Editing a minibinder against a sea cucumber DUF1918 protein

The site on this DUF1918 domain-containing protein from Holothuria leucospilota posed a mixed chemical problem. Exposed aromatic side chains lay beside loops rich in glutamate and lysine, so an 85-residue minibinder had to cover greasy surface while accommodating charges of both signs. All structures here were computed, and every change in binding is a model's prediction about the interface rather than a measurement.

Target sequence: MDDYSSVKPGMLVAVHCEEKEGRPFIGEVVEKNDDGDIKVQWLKGSWKGIWRHWVVKKQKYTSHIPVKSLILWDFSLTSKGKLKAKTIVELKEKYEELDEQAKNC

Starting binder: QSEEEVLEEFLARVGGDGPPPSLPYFFYILREAAKVYGRNSESYKEAKRELLKRIAKNPEAKELLKEYLSGSSSASAKEKLRFIQ

Co-folded model of the target and the binder:
């Protein structure tokens, strides 16, 4: 069961990439609106690499997304800025779940 | 609001003259389209093509998607890269 009410500013969040083996979108929640929208400051990284602020044209890459787009939240990176092994497992389980939902054609 | 209604609303907005969606939002729309239509359906493929056309019309969005996809070796990522050239 997805309880998006627990999503809060300061949390790291993840969004699925609809690509086989696609890297997730990871970001920090900056603002949560009452209408089910959140403002996220995105990080740039890879499954096994270091995640750092995503910068586009000298600006931190930020966007609004529906909270329903999240597949995982309230996790932390390692001290070196990488995804924890547990987090990678959880994300890949969500990817498999979403892939199964899309197979019915 | 049903998943189909959400998808139709997003596609109508993307088809207009407004700015393209951010990358996470673009991929969320594709995820919802895959759930509604199935990843192998013609409806999903058409929705994907329309979203990619919208991205390709905006040079900034196009370069951002190209940069993101260039880090992937998947056949799907390569197909999207070819489409937005």
């Amino acid at each position: 069961m997805d309880d998006y009410s627990s999503v809060k500013p300061g949390m790291l969040v993840a969004v699925h990439c609809e690509e086989k083996e696609g890297r997730p979108f990871i970001g920090e929640v900056v603002e949560k609106n009452d209408d089910g929208d959140i403002k996220v400051q995105w990080l740039k990284g890879s499954w096994k690499g270091i995640w750092r602020h995503w910068v586009v044209k000298k600006q931190k890459y930020t966007s609004h997304i529906p909270v329903k787009s999240l597949i995982l939240w309230d996790f932390s990176l390692t001290s070196k800025g990488k995804l924890k092994a547990k987090t990678i497992v959880e994300l890949k389980e969500k990817y498999e779940e979403l892939d199964e939902q899309a197979k019915n054609c | 609001q049903s998943e189909e209604e959400v998808l139709e609303e997003f596609l109508a907005r993307v088809g207009g003259d407004g700015p393209p969606p951010s990358l996470p939002y673009f991929f969320y729309i594709l995820r919802e389209a895959a759930k509604v239509y199935g990843r192998n359906s013609e409806s999903y493929k058409e929705a994907k093509r329309e979203l990619l056309k919208r991205i390709a019309k905006n040079p900034e969005a196009k370069e951002l998607l190209k940069e993101y996809l260039s880090g992937s070796s998947s056949a799907s990522a390569k197909e999207k890269l070819r489409f937005i050239q």

Each step edited the parent, meaning the best design up to that point, and was compared with it. Edits always refer to the binder.

Step 1 combined p.Ser43Glu, p.Ser76Glu and p.Glu79Asp. Of the old residues, only Ser76, in helix 5, steadily touched the target, hydrogen bonding to its Glu19. Per the model, the edits probably left recognition intact, and the parent stayed. Glu76 sat close to the like charge of target Glu19 but hydrogen bonded to the target's Lys20 backbone, which may have compensated. The other two positions remained out of contact.

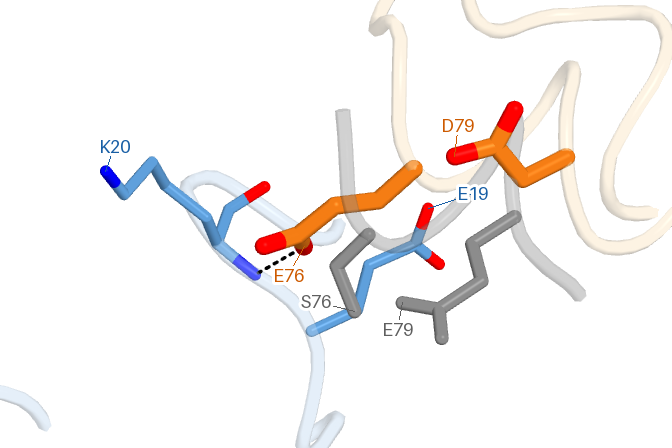
Edits p.Ser76Glu and p.Glu79Asp with target Glu19 and Lys20, showing old side chains in gray, new ones in orange and target residues in blue. Each close-up shows one of several predicted models, with close polar atoms joined by dashes; the text follows the consensus of the predictions, so the two can differ.

Step 2 paired p.Ser41Phe with p.Leu69Thr. Loop residue Ser41 had no steady partner, while Leu69 in helix 4 lay against target Glu19. The thing to know about this pair is that it greatly weakened the predicted interaction. The model could not place the binder reliably, so neither edit could be singled out.

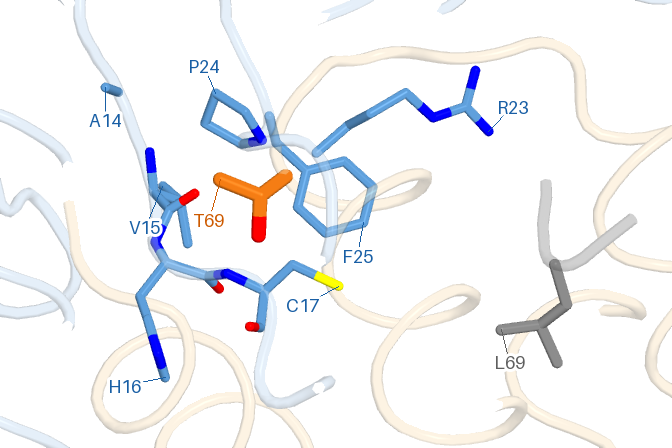
Edit p.Leu69Thr, overlaid on the parent's pose, near target His16, Cys17, Arg23 and Phe25.

Step 3 was p.Glu67Asp, shortening a helix 4 residue that formed a salt bridge with target Lys44. The modelled consequence was preserved binding, with no change of parent. Asp67 kept the bridge, presumably because a flexible lysine could reach either acid.

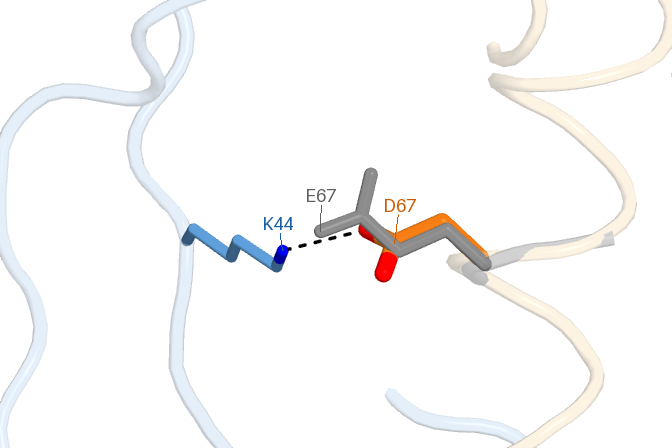
Edit p.Glu67Asp beside target Lys44.

Step 4 was p.Pro24Val, in helix 2, where proline rested on target Phe25 and Trp42. The binder with this edit was predicted to fall far short of the parent and had no dependable docked position. Proline stacks well on aromatic rings and restrains the backbone early in a helix, and branched valine probably did neither job as well.

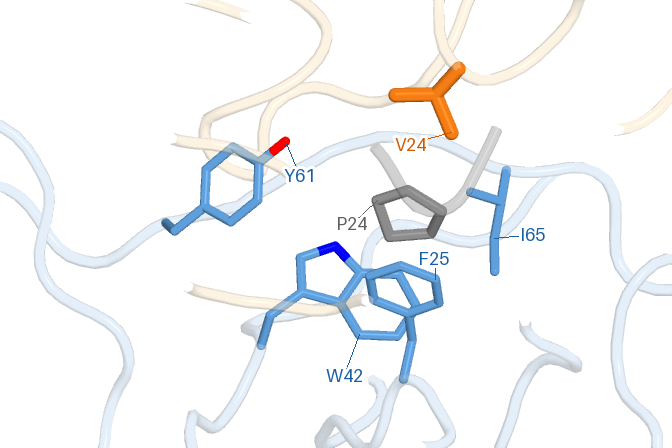
Edit p.Pro24Val, overlaid on the parent's pose, with target Phe25, Trp42, Tyr61 and Ile65.

Step 5 logged p.Leu23Met, p.Phe27Val and p.Arg31Glu, all in helix 2. Leu23 had touched target Phe25 and Trp54, and Phe27 had covered target Cys17, Glu18, Glu19 and Phe25. Arg31 had hydrogen bonded to the target backbone at Lys68 and Ser69. Predicted affinity worsened sharply, and the docking became uncertain. Losing a central ring and replacing a hydrogen bond donor with an acid were both plausible causes.

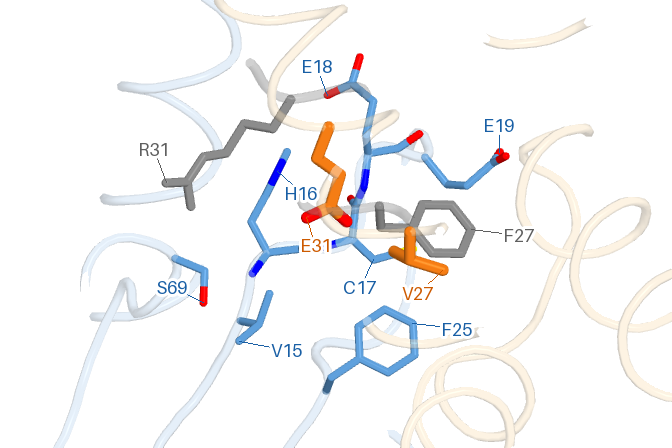
Edits p.Arg31Glu and p.Phe27Val, overlaid on the parent's pose, with target His16, Cys17, Phe25 and Ser69.

Step 6 was p.Glu60Arg, reversing a helix 4 charge that paired with target Lys57. Per the model, this probably impaired recognition severely. No trustworthy arrangement emerged, likely because attraction to the lysine had become repulsion.

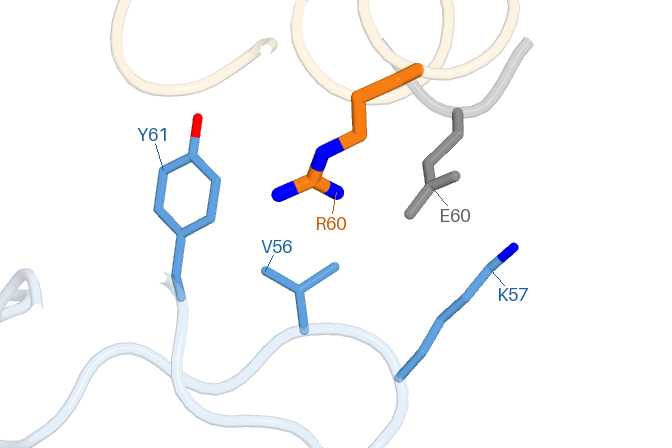
Edit p.Glu60Arg, overlaid on the parent's pose, with target Val56, Lys57 and Tyr61.

Step 7 was p.Leu64Trp, at a helix 4 leucine nestled against target Trp54 and Tyr61. The thing to know here is that the predicted interaction weakened. Trp64 kept target Tyr61 but traded Trp54 for Val56, and binder Glu60 lost its bridge to target Lys57. The indole was probably too bulky for the space.

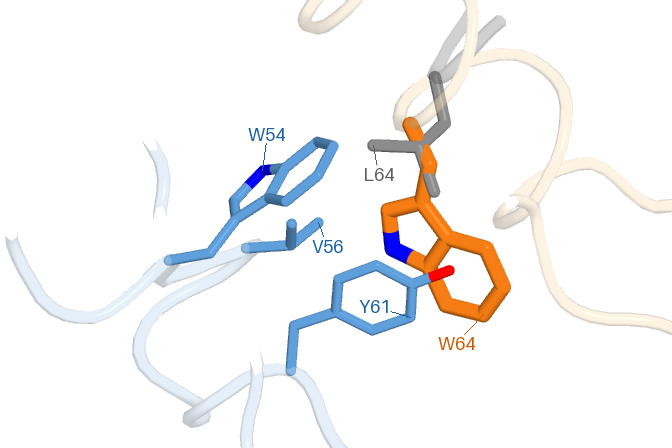
Edit p.Leu64Trp among target Trp54, Val56 and Tyr61.

Step 8 combined p.Leu69Tyr, p.Ser76Asn and p.Ala77Ser. All three old residues met target Glu19, through packing, a hydrogen bond and a glancing touch, respectively. The computed consequence was essentially unchanged binding, so the starting design remained the parent. Asn76 and Ser77 made no steady contact, but Tyr69 hydrogen bonded to target Glu19 and binder Lys48 formed a salt bridge with it. That carboxylate seemed to accept alternative partners.

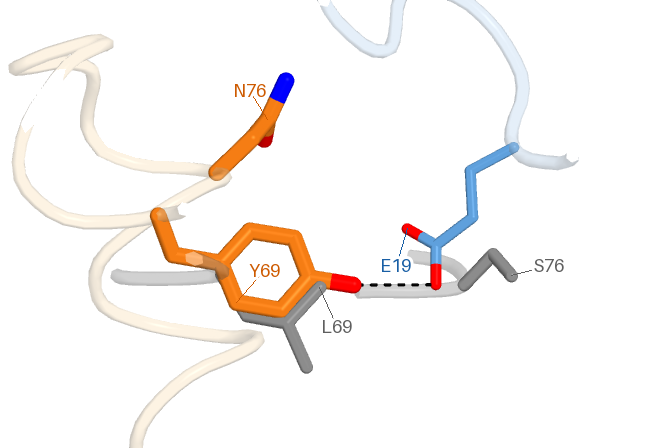
Edits p.Leu69Tyr and p.Ser76Asn around target Glu19.

Step 9 brought p.Phe27Met, p.Arg39Phe and p.Ala77Val. Phe27 had covered the target's Cys17 and Phe25 patch, loop residue Arg39 had bridged target Glu18 and Asp99, and Ala77 had grazed target Glu19. This binder was predicted to underperform the parent badly, without a reliable placement. Removing the ring or the positive charge could each have been responsible.

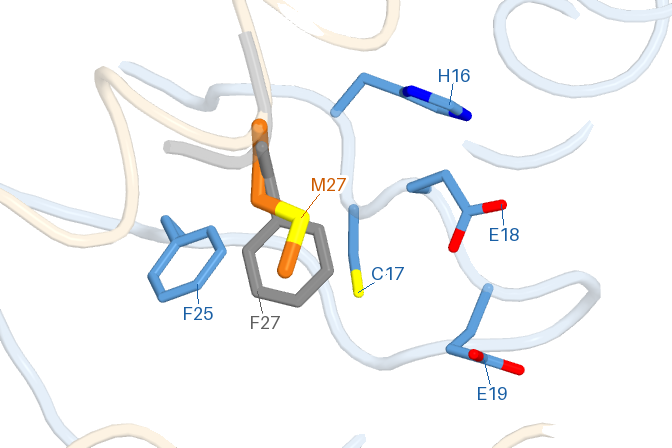
Edit p.Phe27Met, overlaid on the parent's pose, with target Cys17, Glu18, Glu19 and Phe25.

Step 10 logged p.Ser72Leu, at a loop serine with no steady target contact. Predicted affinity improved, and this design became the parent. Leu72 settled against target Glu19 and Gly22, although binder Tyr68 lost its backbone's hydrogen bond to target Arg23. Even a charged loop offers nonpolar surface, and leucine apparently reached some that serine could not.

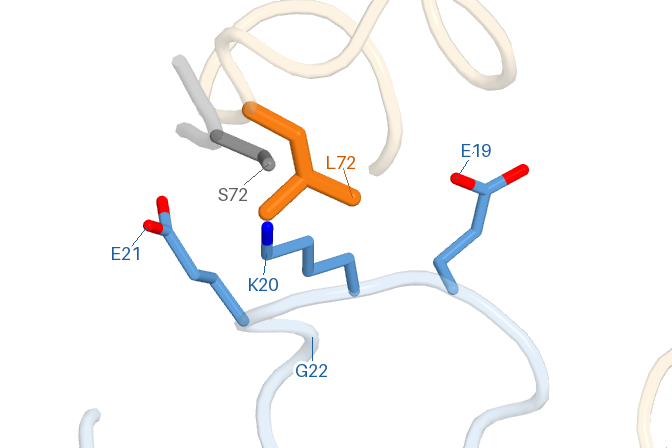
Edit p.Ser72Leu beside the target stretch from Glu19 to Gly22.

Step 11 combined p.Glu67Gln, p.Tyr68Arg and p.Lys80His. Glu67 had paired with target Lys44, Tyr68 in helix 4 had lain on target Cys17, Arg23 and Phe25, and Lys80 in helix 5 had paired with target Glu19. Per the model, recognition was probably much impaired. Both salt bridges dwindled to faint contacts, while Arg68 left target Cys17 and sat near the like charge of target Arg23. The damage may well have been cumulative.

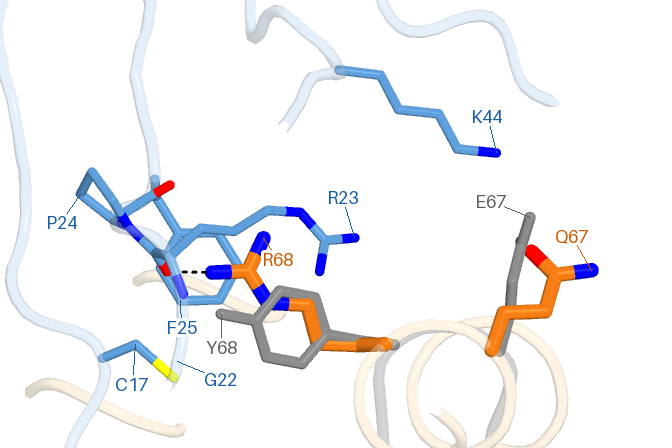
Edits p.Tyr68Arg and p.Glu67Gln with target Cys17, Arg23, Phe25 and Lys44.

Step 12 paired p.Pro24Leu with p.Phe27Trp, enlarging two residues that shared target Phe25. The thing to know about these edits is that the modelled interaction weakened drastically, leaving no credible complex. Crowding was plausible, but losing the proline might have sufficed, so tryptophan was not fairly tested.

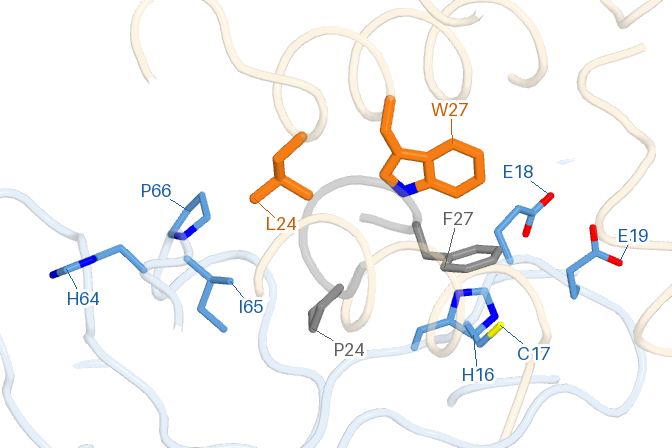
Edits p.Phe27Trp and p.Pro24Leu, overlaid on the parent's pose, with target Cys17, Glu18, Ile65 and Pro66.

Step 13 repeated p.Pro24Val on the Leu72 parent, where proline still met target Phe25 and Trp42. The predicted consequence was greatly weakened binding, again with unreliable docking. The extra loop contact evidently could not make up for the proline.

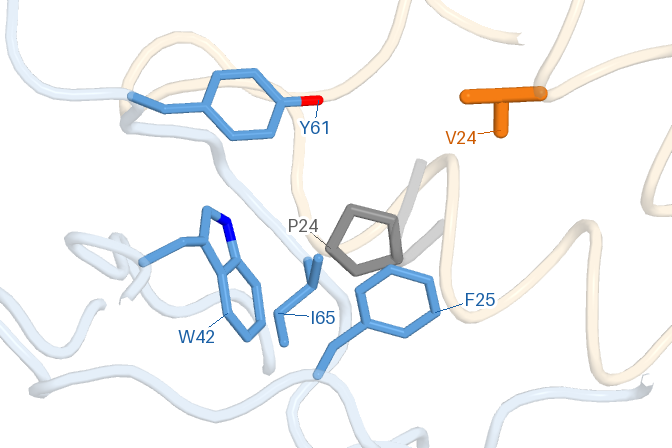
Edit p.Pro24Val, overlaid on the Leu72 parent's pose, near target Phe25 and Trp42.

Step 14 was p.Lys35Arg, at a helix 2 lysine leaning on target Gln101. The binder with this edit matched the parent in the prediction and was not carried forward. Arg35 made the same contact, suggesting that either long, basic side chain would serve.

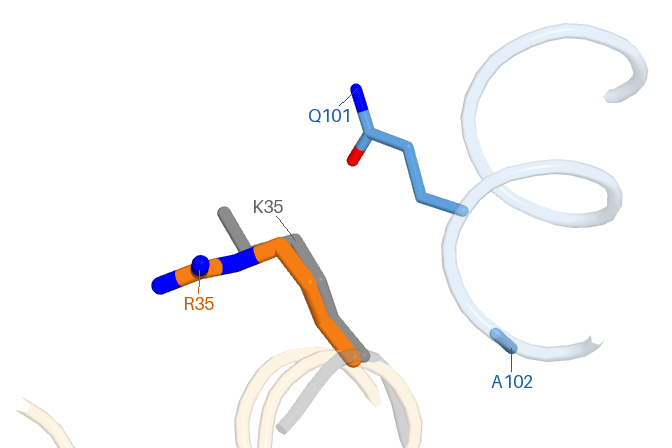
Edit p.Lys35Arg beside target Gln101 and Ala102.

Step 15 logged p.Asn40Arg and p.Tyr68Phe. Loop residue Asn40 had no steady partner, while Tyr68 covered target Cys17, Arg23 and Phe25 and hydrogen bonded to that arginine's backbone. Predicted affinity improved, and both edits entered the parent. Phe68 kept the packing without the hydrogen bond, and Arg40 only brushed target Asn104 and Cys105. The ring apparently mattered more than its hydroxyl, but the contacts did not explain the gain.

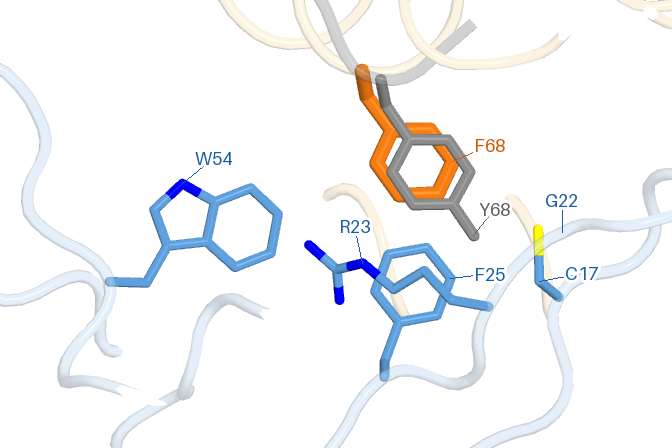
Edit p.Tyr68Phe with target Cys17, Arg23, Phe25 and Trp54.

Step 16 combined p.Phe10Gln, p.Phe27Tyr and p.Ser74Thr. Phe10 in helix 1 had no steady target contact, Phe27 lay on target Cys17, Glu18 and Phe25, and loop residue Ser74 hydrogen bonded to target Glu19. Per the model, the trio probably enhanced recognition, and it was carried forward. Tyr27 added a hydrogen bond to target Glu19, while Thr74 kept its own and also touched target Lys20. Gln10 just grazed target Pro66, and nearby binder Arg13 gained a salt bridge with target Asp37. Any of these could have helped.

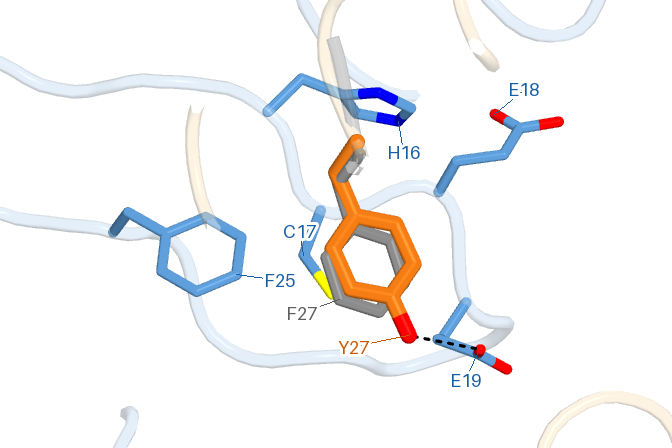
Edit p.Phe27Tyr with target Cys17, Glu18, Glu19 and Phe25.

Step 17 was p.Tyr27Phe, removing the hydroxyl that bonded to target Glu19. The thing to know about this reversal is that it left the predicted interaction about the same, so the parent kept Tyr27. Phe27 packed against the same residues without the hydrogen bond. The previous gain therefore probably came mostly from Gln10, Thr74 or both.

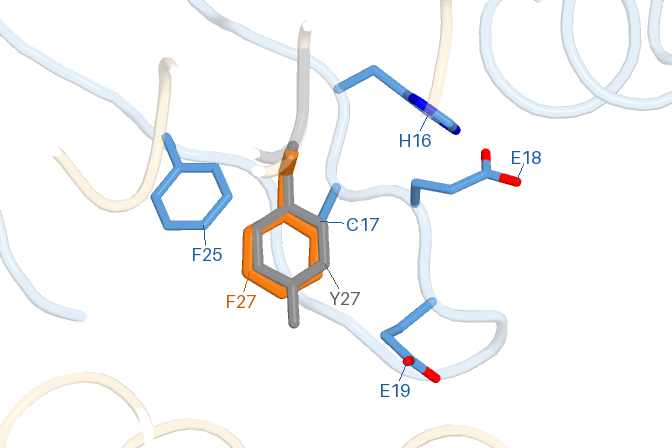
Edit p.Tyr27Phe with target Cys17, Glu18, Glu19 and Phe25.

Step 18 combined p.Leu23Met, p.Arg39Lys and p.Leu72Ile. Leu23 had rested on target Phe25 and Trp54, Arg39 had bridged target Glu18 and Asp99, and Leu72 had touched target Glu19. The computed consequence was weakened binding, and the edits were dropped. Met23 and Ile72 kept those contacts, but Lys39 held only Glu18, and binder Leu64 slipped off target Trp54. Arginine's broad guanidinium may have spanned the two acids better, though that edit was not isolated.

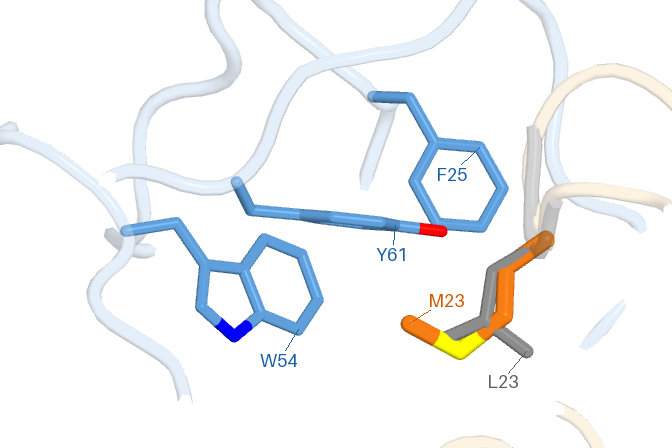
Edit p.Leu23Met among target Phe25, Trp54 and Tyr61.

The best design overall came from step 16 and carried p.Phe10Gln, p.Phe27Tyr, p.Asn40Arg, p.Tyr68Phe, p.Ser72Leu and p.Ser74Thr. It was predicted to bind far better than the start, with a confidently modelled interface.

Final binder: QSEEEVLEEQLARVGGDGPPPSLPYFYYILREAAKVYGRRSESYKEAKRELLKRIAKNPEAKELLKEFLSGLSTASAKEKLRFIQ

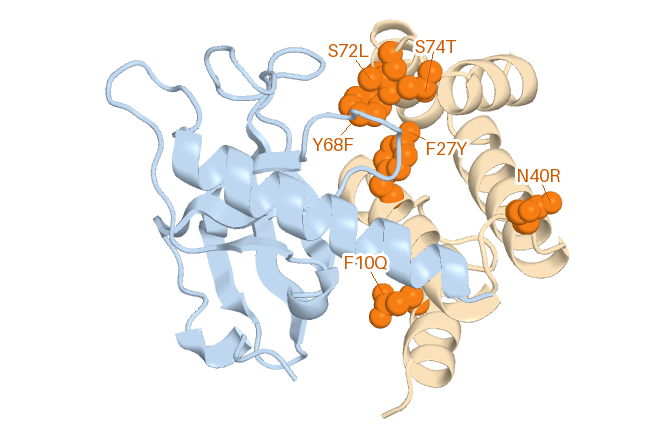
The whole final complex, with the target in pale blue, the binder in pale orange and side chains that differ from the start as orange spheres.

For this target, the predictions favored a close-fitting nonpolar center on binder helices 2 and 4. That meant Pro24 against target Phe25 and Trp42, leucines at 23 and 64 against target Trp54, and phenylalanine or tyrosine at 27 and 68 over target Cys17 and Phe25. Around that center, they favored acids at 60 and 67 facing target Lys57 and Lys44, Arg39 between target Glu18 and Asp99, and Arg31 bonding to the target backbone. Target Glu19 was well served by Leu72 for packing and by polar partners such as Thr74 and Lys80.

The clearest things to avoid, by the model's account, were replacing Pro24, making position 60 positive and putting tryptophan at 64. Removing the rings at 27 or 68, or the arginines at 31 or 39, also looked risky, though those edits were only tried in combination with others.